Mutational analysis of a nanobody designed against a CPXCG motif-containing protein

The target was a CPXCG motif-containing cysteine-rich protein from Pseudomonadota.

Target sequence: MATTIENYFQPGWRDQLHTCAACEWKGSSRAMVMELDEDATEYDCPVCENPMLVVLHPDLAQVRAAAAEGNAEAQEQLDIVASAPRPE

Starting nanobody, numbered sequentially along the chain: QVQLQESGGGLVQAGGSLRLSCAASGSIISSMAMGWYRQAPGKQRELVAVIYEGNKRSADSVKGRFTISRDNAKNTVYLQMDSLRPEDTAVYYCNAWNPALGGIEYWGQGTQVTVSS

This is the structural model for those sequences.
């Protein structure tokens, strides 16, 4: 079963080791095959592409909270929001 | 504001190699997903390869032949294309997308790749 990360800014999720339920490959999300969707990123086993990890994308409230706690990635996301061009 | 500029396209013989570059300017962060798409005449634009925080994904049609890479110090993404085939002929577009905020996308103008038989 795929593991779900609901707090995008949770420390260390990128380095956690997972074992593929289908083929027993083991590794972190850094070695997985990723698929980007609007609301989440899915990470699949590199051997058989079985889904292993789903990371929910943060909403603005989560980004603001993480930035207030000193998370540098979250602060960069706030800077992008403040300067982003309008969609056409 | 992110601006993307592709380079490295051109005419190449089948079996040959080509390296595309996509230079990003303006405000960019290393956590953006960056990728290459292509569109041949009369076809829909399709994903070729994407890189996000070191994770890579390629379309099945190019696996083993094309390699995406990223140099964060130069704000540049590369597509190394080997064993080129005539069906790889297309306009290749660089794309950047911010997954953390759900939908801010940036596109380059495209670079033509033509593979002759």
């Amino acid at each position: 079963m795929a593991t779900t990360i609901e707090n995008y800014f949770q420390p260390g999720w990128r380095d956690q080791l997972h074992t593929c339920a289908a083929c027993e490959w083991k590794g972190s999300s850094r070695a997985m095959v990723m698929e980007l969707d609007e609301d989440a990123t899915e990470y699949d086993c590199p051997v058989c592409e079985n889904p292993m990890l789903v990371v929910l994308h943060p909403d603005l409230a989560q980004v603001r909270a993480a930035a207030a706690e000193g998370n540098a990635e979250a602060q960069e996301q706030l800077d992008i929001v403040a300067s982003a061009p309008r969609p056409e | 504001q992110v601006q993307l500029q592709e380079s490295g396209g051109g005419l190449v013989q089948a079996g040959g190699s080509l390296r595309l570059s996509c230079a990003a300017s303006g405000s960019i962060i290393s956590s953006m997903a960056m990728g290459w798409y292509r569109q041949a005449p009369g076809k829909q634009r399709e994903l070729v390869a994407v890189i996000y925080e070191g994770n890579k994904r390629s379309a099945d049609s190019v696996k083993g032949r094309f390699t995406i890479s990223r140099d964060n110090a130069k704000n540049t993404v590369y597509l190394q294309m080997d064993s080129l085939r005539p069906e790889d002929t297309a306009v290749y577009y660089c794309n950047a997308w911010n997954p953390a905020l759900g939908g801010i996308e940036y596109w380059g103008q495209g670079t033509q790749v033509t593979v002759s038989s």

All structures were modelled, and every effect on binding is a prediction drawn from them, not a measurement.

Trial 1 paired Tyr52→Ile with Glu53→Trp in CDR2, and the variant underperformed its parent, the starting design, in silico. Tyr52 had hydrogen-bonded to target Tyr8 and rested against Met34, Leu36 and Thr41, while Glu53 had formed a salt bridge with target Arg14. The new side chains could supply neither the hydroxyl nor the charge, but the variant could not be placed reliably on the target, so this explanation was tentative.

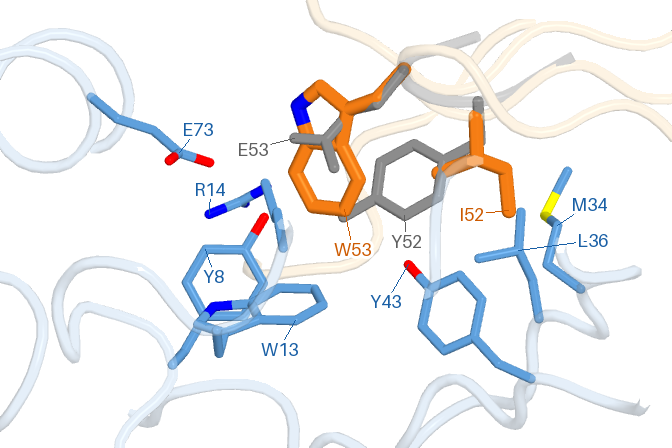
Tyr52→Ile and Glu53→Trp, laid onto the parent's pose near target Tyr8, Arg14, Met34 and Leu36, with old side chains gray, new ones orange and target residues blue. Each close-up shows one of several predicted models, with close polar atoms joined by dashes; a bond that most other predictions lack is treated as absent in the text.

In trial 2, Asn55→Tyr in CDR2 and Ile104→Leu in CDR3 were together predicted to impair binding. Asn55 had hydrogen-bonded to the target backbone at Ser29, Arg30 and Met32, whereas Ile104 only grazed target Ala84. No dependable pose emerged. An aromatic ring may have been too large so close to the target backbone, although the two mutations were not separated.

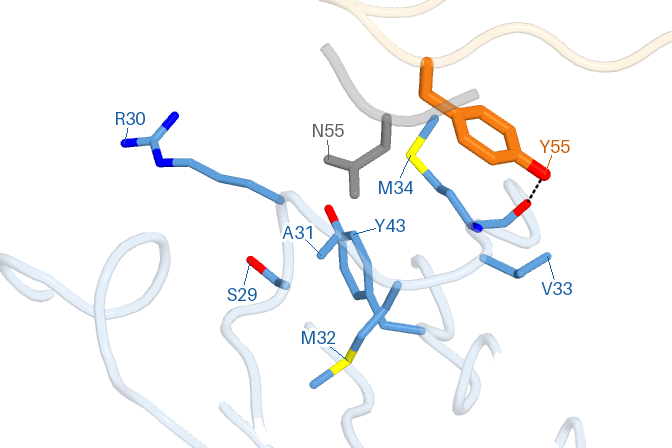
Asn55→Tyr beside target residues Ser29 to Met34 and Tyr43.

Trial 3 made the single mutation Glu53→Asp, which was predicted to improve binding. Glutamate had paired with target Arg14 but also lay near the like charge of target Glu73. The shorter aspartate kept the salt bridge without that close approach, and relief of repulsion probably outweighed a lost contact between binder Val50 and target Met34. This variant became the parent.

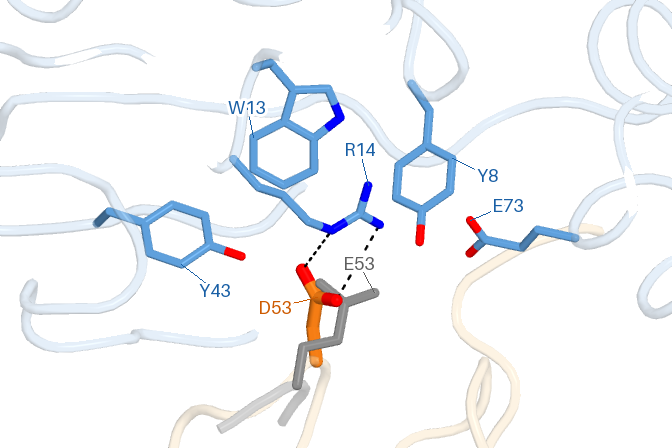
Glu53→Asp with target Arg14, Glu73 and neighbouring aromatic residues.

Trial 4 combined Asn55→Ala with Ala100→Pro in CDR3 and outperformed the parent in silico by a wide margin. Ala55 gave up the asparagine's hydrogen bonds but formed a main-chain bond with target Arg30, retained Met34 and reached Tyr43. Pro100 kept the alanine's contacts with target Pro58 and Gln77 and added Tyr8. A small residue may have let CDR2 settle closer, and proline may have stiffened CDR3, but the credit could not be divided. Both mutations were carried forward.

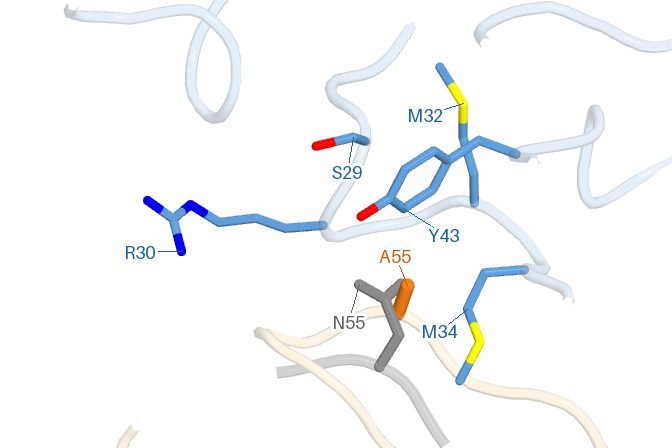
Asn55→Ala among target Ser29, Arg30, Met32, Met34 and Tyr43.

For Trp97→Gln and Ile104→Val, the CDR3 mutations of trial 5, the predicted effect was positive. Gln97 lay against target Leu36 as the tryptophan had, and Val104 remained on target Ile80 and Ala84 while losing Val81. These contacts did not explain the gain, though they suggested that the extra bulk was dispensable. Both mutations entered the parent.

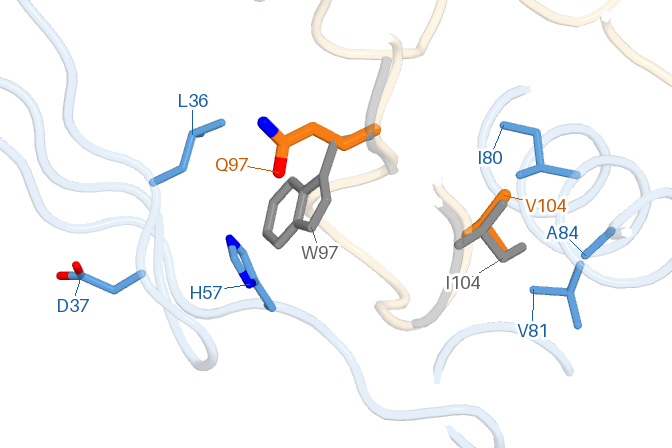
Trp97→Gln and Ile104→Val with target Leu36, His57, Ile80, Val81 and Ala84.

Trial 6 introduced Pro99→Phe and Pro100→Gly, and the variant scored far below the parent in the predictions. Phe99 touched target Leu36 and His57 but lacked the proline's backbone hydrogen bond to His57. Gly100 merely brushed His57, abandoning Tyr8, Pro58 and Gln77, and binder Tyr52 lost target Leu36 and Thr41. Removing both rings probably loosened a loop that had held several contacts in register.

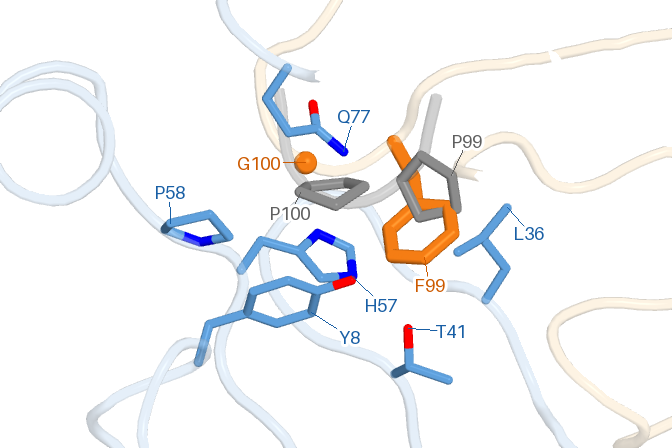
Pro99→Phe and Pro100→Gly near target Tyr8, Leu36, His57, Pro58 and Gln77.

The mutations of trial 7, Ile28→Thr in CDR1 and Gly102→Leu in CDR3, were expected to hurt binding. Residue 28 moved from target Ile80 to Glu76, and Leu102 met target Glu38 where glycine had had no stable partner. Binder Ser30 gained hydrogen bonds to Glu76, but binder Asn98 and Val104 both left Ile80. Uncovering this hydrophobic helix residue may have cost more than the polar contacts returned.

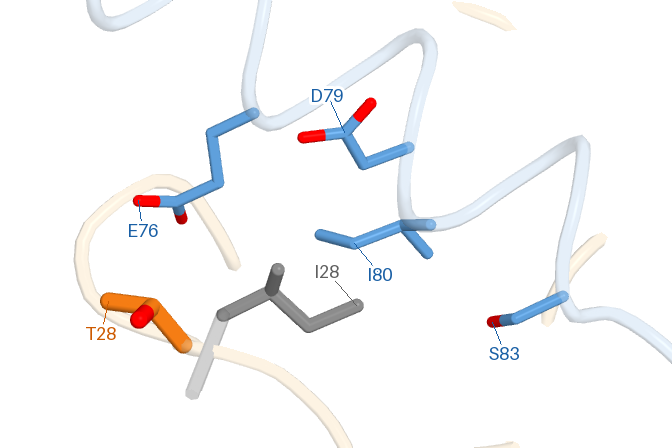
Ile28→Thr beside target Glu76, Asp79, Ile80 and Ser83.

In trial 8, Gly54→Trp in CDR2 and Asn98→Gln in CDR3 had a strongly negative predicted effect. Gly54 had lightly touched target Arg30, and Asn98 had hydrogen-bonded to target Gln77 while lying against Ile80. The variant's position on the target was too uncertain to interpret. Tryptophan could have crowded the CDR2 turn, or the longer amide could have been misplaced for its hydrogen bond.

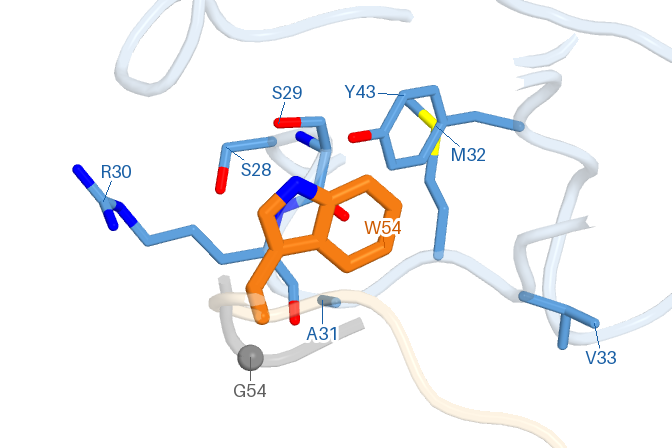
Gly54→Trp, laid onto the parent's pose, with target Ser28 to Val33 and Tyr43.

Trial 9 tested Pro99→Asp alone, which was predicted to impair binding severely. Aspartate stayed against target Leu36, a poor partner for a charge, and the backbone bond to His57 disappeared. Binder Tyr52 also lost target Thr41, and binder Lys56 lost its main-chain bond to target Met32. The spread of these losses suggested that the proline helped to seat CDR2 as well as its own loop.

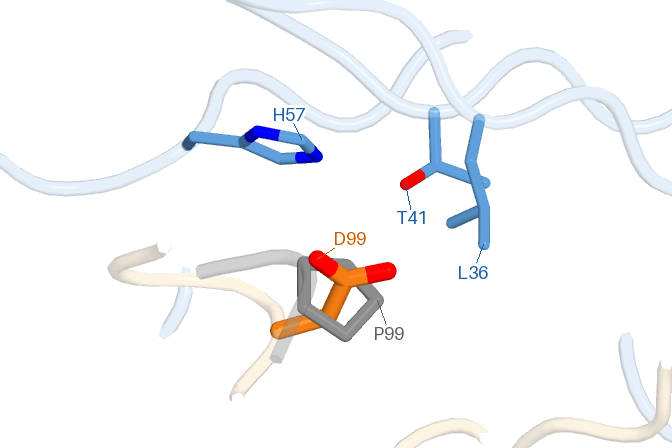
Pro99→Asp with target Leu36, Thr41 and His57.

Asn98→Leu, the sole mutation of trial 10, underperformed in silico. Leucine still contacted target Gln77 and Ile80, but its side chain could not hydrogen-bond to Gln77. Binder Met32 took up contact with Ile80 as binder Val104 lost it. The amide's hydrogen bond therefore seemed to be worth more than added hydrophobicity here.

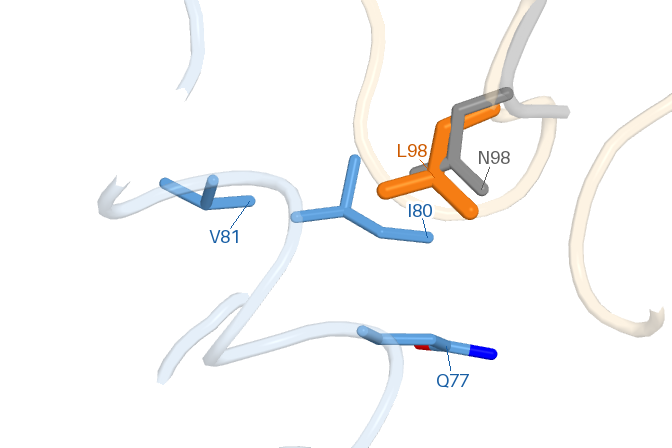
Asn98→Leu against target Gln77, Ile80 and Val81.

Trial 11 made Leu101→Arg in CDR3, and the predicted effect was negative. Leucine had occupied a partly hydrophobic patch formed by target Asp59, Leu60, Val63, Gln77 and Val81. Arginine left it, forming a salt bridge with target Asp39 and a main-chain bond with Pro58, while binder Tyr52 and Pro99 lost target Leu36. The new polar interactions apparently did not repay the lost packing.

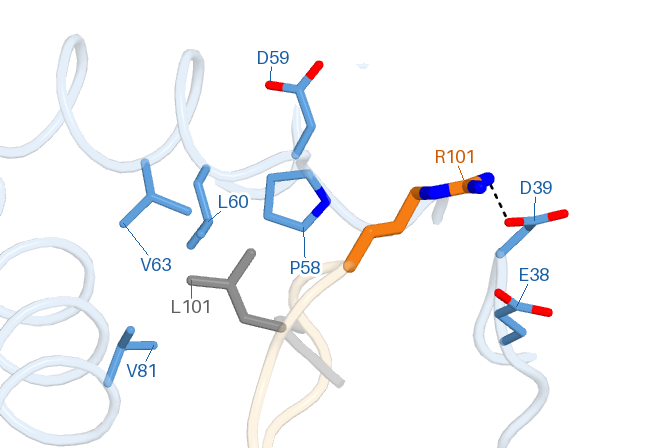
Leu101→Arg with target Asp39, Pro58, Asp59, Leu60, Val63 and Val81.

With Pro99→Leu and Gly103→Lys in CDR3, the variant of trial 12 scored below the parent in silico. Leu99 retained target Leu36, but its backbone bonded to Gln77 instead of His57, and binder Tyr52 again lost target Leu36 and Thr41. Lys103 offered only a glancing contact with target Val81, where glycine had made no lasting one. A shifted loop was the likely cause, although the lysine's share was unknown.

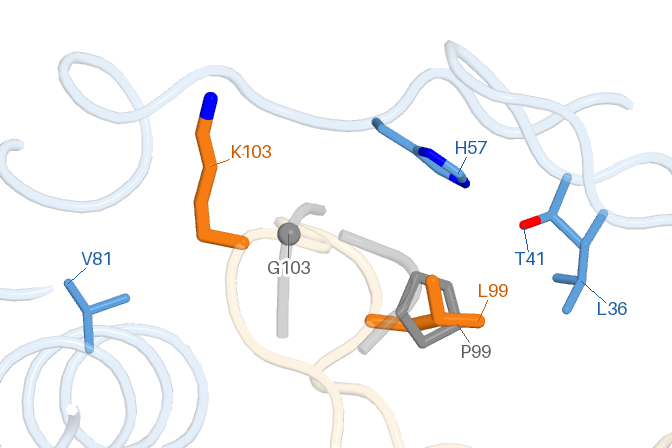
Pro99→Leu and Gly103→Lys near target Leu36, Thr41, His57 and Val81.

Trial 13 exchanged aromatic residues, Tyr52→Trp in CDR2 and Tyr106→Phe in CDR3, and left predicted binding essentially unchanged. Trp52 preserved the packing on target Met34, Leu36 and Thr41 without the hydrogen bond to Tyr8, and Phe106 made lighter contact with target Pro85. An aromatic surface at position 52 thus appeared to matter more than the hydroxyl. The parent was retained.

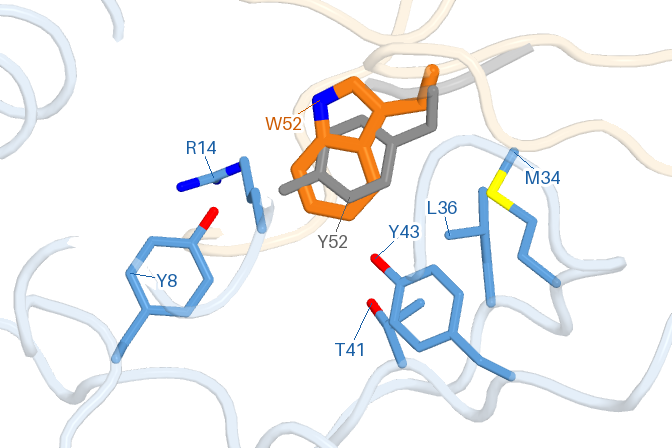
Tyr52→Trp among target Tyr8, Arg14, Met34, Leu36, Thr41 and Tyr43.

In trial 14, Asn98→Leu with Gly102→Leu performed about as well as the parent in silico. Leu98 again touched target Gln77 and Ile80 without the hydrogen bond. Leu102, unlike glycine, engaged target Asp59, Leu60, Val63 and Gln77, a different placement from that in trial 7. Since Asn98→Leu alone had been unfavourable, this packing plausibly offset its cost. Neither mutation was kept.

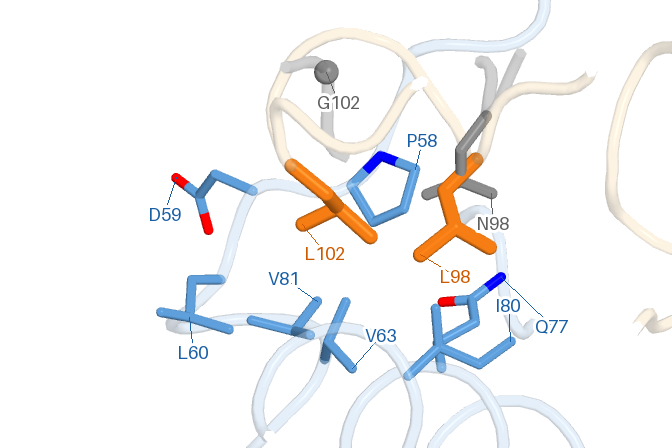
Asn98→Leu and Gly102→Leu with target Asp59, Leu60, Val63, Gln77 and Ile80.

Trial 15 joined Lys56→Thr in CDR2 to Pro99→Leu, a combination expected to hurt binding. Thr56 preserved the main-chain bonds to target Met32 and Met34. Leu99 stayed on target Leu36 but once more traded the His57 bond for one to Gln77, and binder Tyr52 lost target Leu36 and Thr41. The repeated pattern pointed to the missing proline as the probable cause.

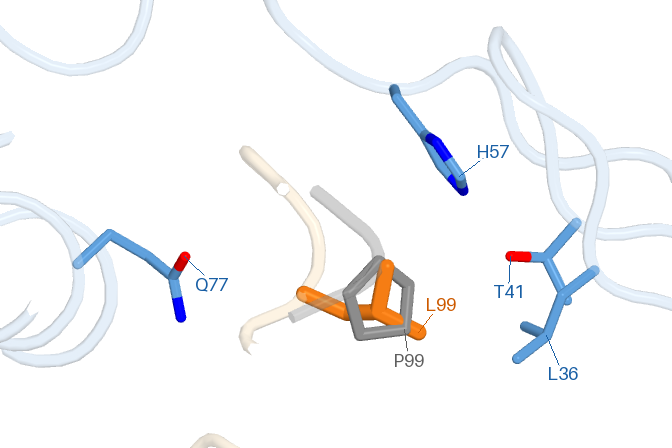
Pro99→Leu with target Leu36, Thr41, His57 and Gln77.

Ile28→Thr and Asn98→Leu, brought together in trial 16, were predicted to impair binding. Thr28 again left target Ile80 for Glu76, and Leu98 kept its neighbours but not the bond to target Gln77. Binder Ser30 gained hydrogen bonds to Glu76, as in trial 7, yet these evidently did not compensate. Because Asn98→Leu was unfavourable by itself, the threonine's own effect remained uncertain.

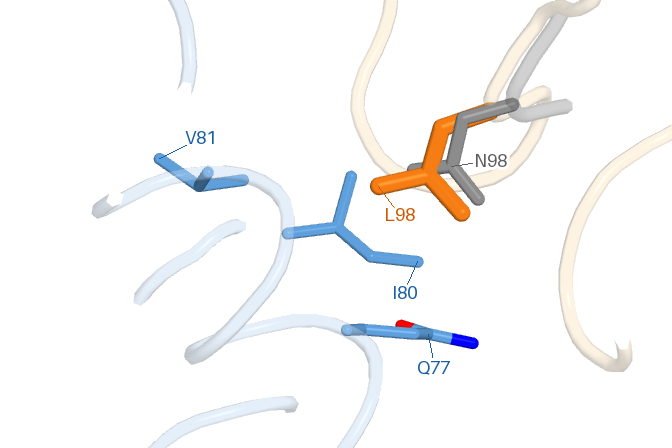
Asn98→Leu beside target Gln77, Ile80 and Val81.

Trial 17 paired Lys56→Thr with Asn98→Leu and underperformed the parent in silico. The bonds from residue 56 to target Met32 and Met34 again survived, consistent with their being made by the main chain. Leu98 lacked the Gln77 hydrogen bond, and binder Val104 lost target Ile80, as in trial 10. The mutation at position 98 could therefore have accounted for the decline.

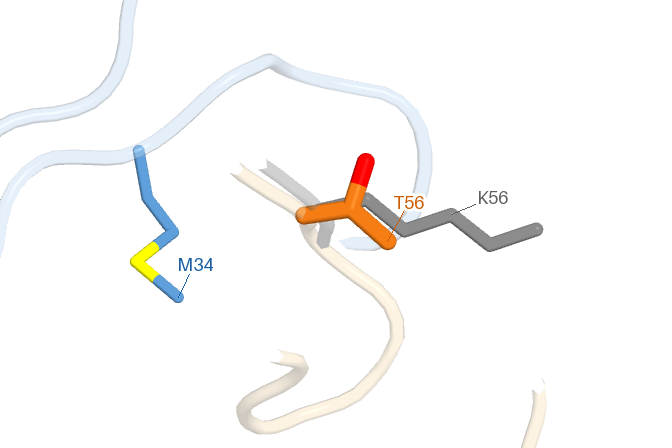
Lys56→Thr next to target Met34.

For Ser30→Arg in CDR1 and Pro100→Lys, tested in trial 18, the predicted effect was negative. Binder Arg30 turned a faint contact with target Glu76 into a salt bridge. Lys100 kept the proline's contacts, hydrogen-bonded to target Tyr8 and paired with Glu73, while binder Tyr52 lost its bond to Tyr8 and binder Tyr106 left target Pro85. Exposed salt bridges often yield little, and these may not have made up for a more flexible loop.

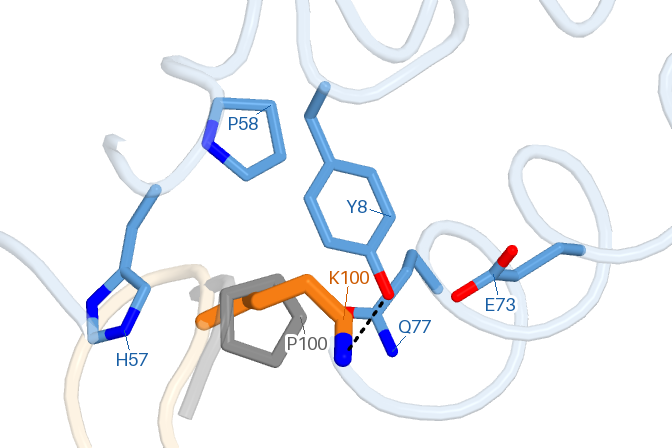
Pro100→Lys with target Tyr8, His57, Pro58, Glu73 and Gln77.

The best design overall was the parent established in trial 5, carrying Glu53→Asp, Asn55→Ala, Trp97→Gln, Ala100→Pro and Ile104→Val. It far outperformed the starting design in silico, and its interface was modelled with confidence.

Final sequence: QVQLQESGGGLVQAGGSLRLSCAASGSIISSMAMGWYRQAPGKQRELVAVIYDGAKRSADSVKGRFTISRDNAKNTVYLQMDSLRPEDTAVYYCNAQNPPLGGVEYWGQGTQVTVSS

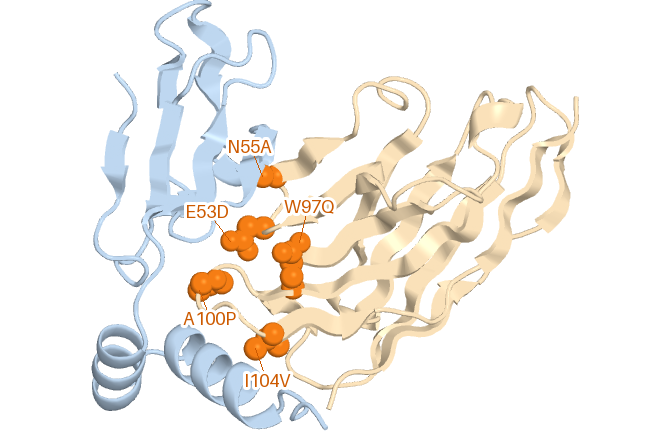
The final complex, with the target pale blue, the binder pale orange and side chains that differ from the start shown as orange spheres.

Taken together, the predictions favoured a binder whose CDR2 lay closely along target Arg30 to Met34, held by main-chain bonds from residues 55 and 56. They favoured an aromatic residue at position 52 over target Met34, Leu36 and Thr41, and a short acid at 53 that reached target Arg14 while avoiding Glu73. The small residues Gly54 and Ala55 suited this close approach, whereas variants with large rings there, each carrying a second mutation, lacked a reliable pose.

In CDR3, the predictions favoured proline at 99 beside target Leu36 and His57, and proline at 100 against Tyr8, Pro58 and Gln77. They also favoured asparagine at 98 to hydrogen-bond with target Gln77, and leucine at 101 for the patch around Leu60, Val63 and Val81. Binder Ile28 and Val104 provided hydrophobic cover for target Ile80, and position 97 did not need a large ring. The changes to avoid, on this computed evidence, were replacing either proline, removing the amide at 98 without compensating packing, and giving up hydrophobic fit or loop rigidity for new salt bridges to the target's acidic residues.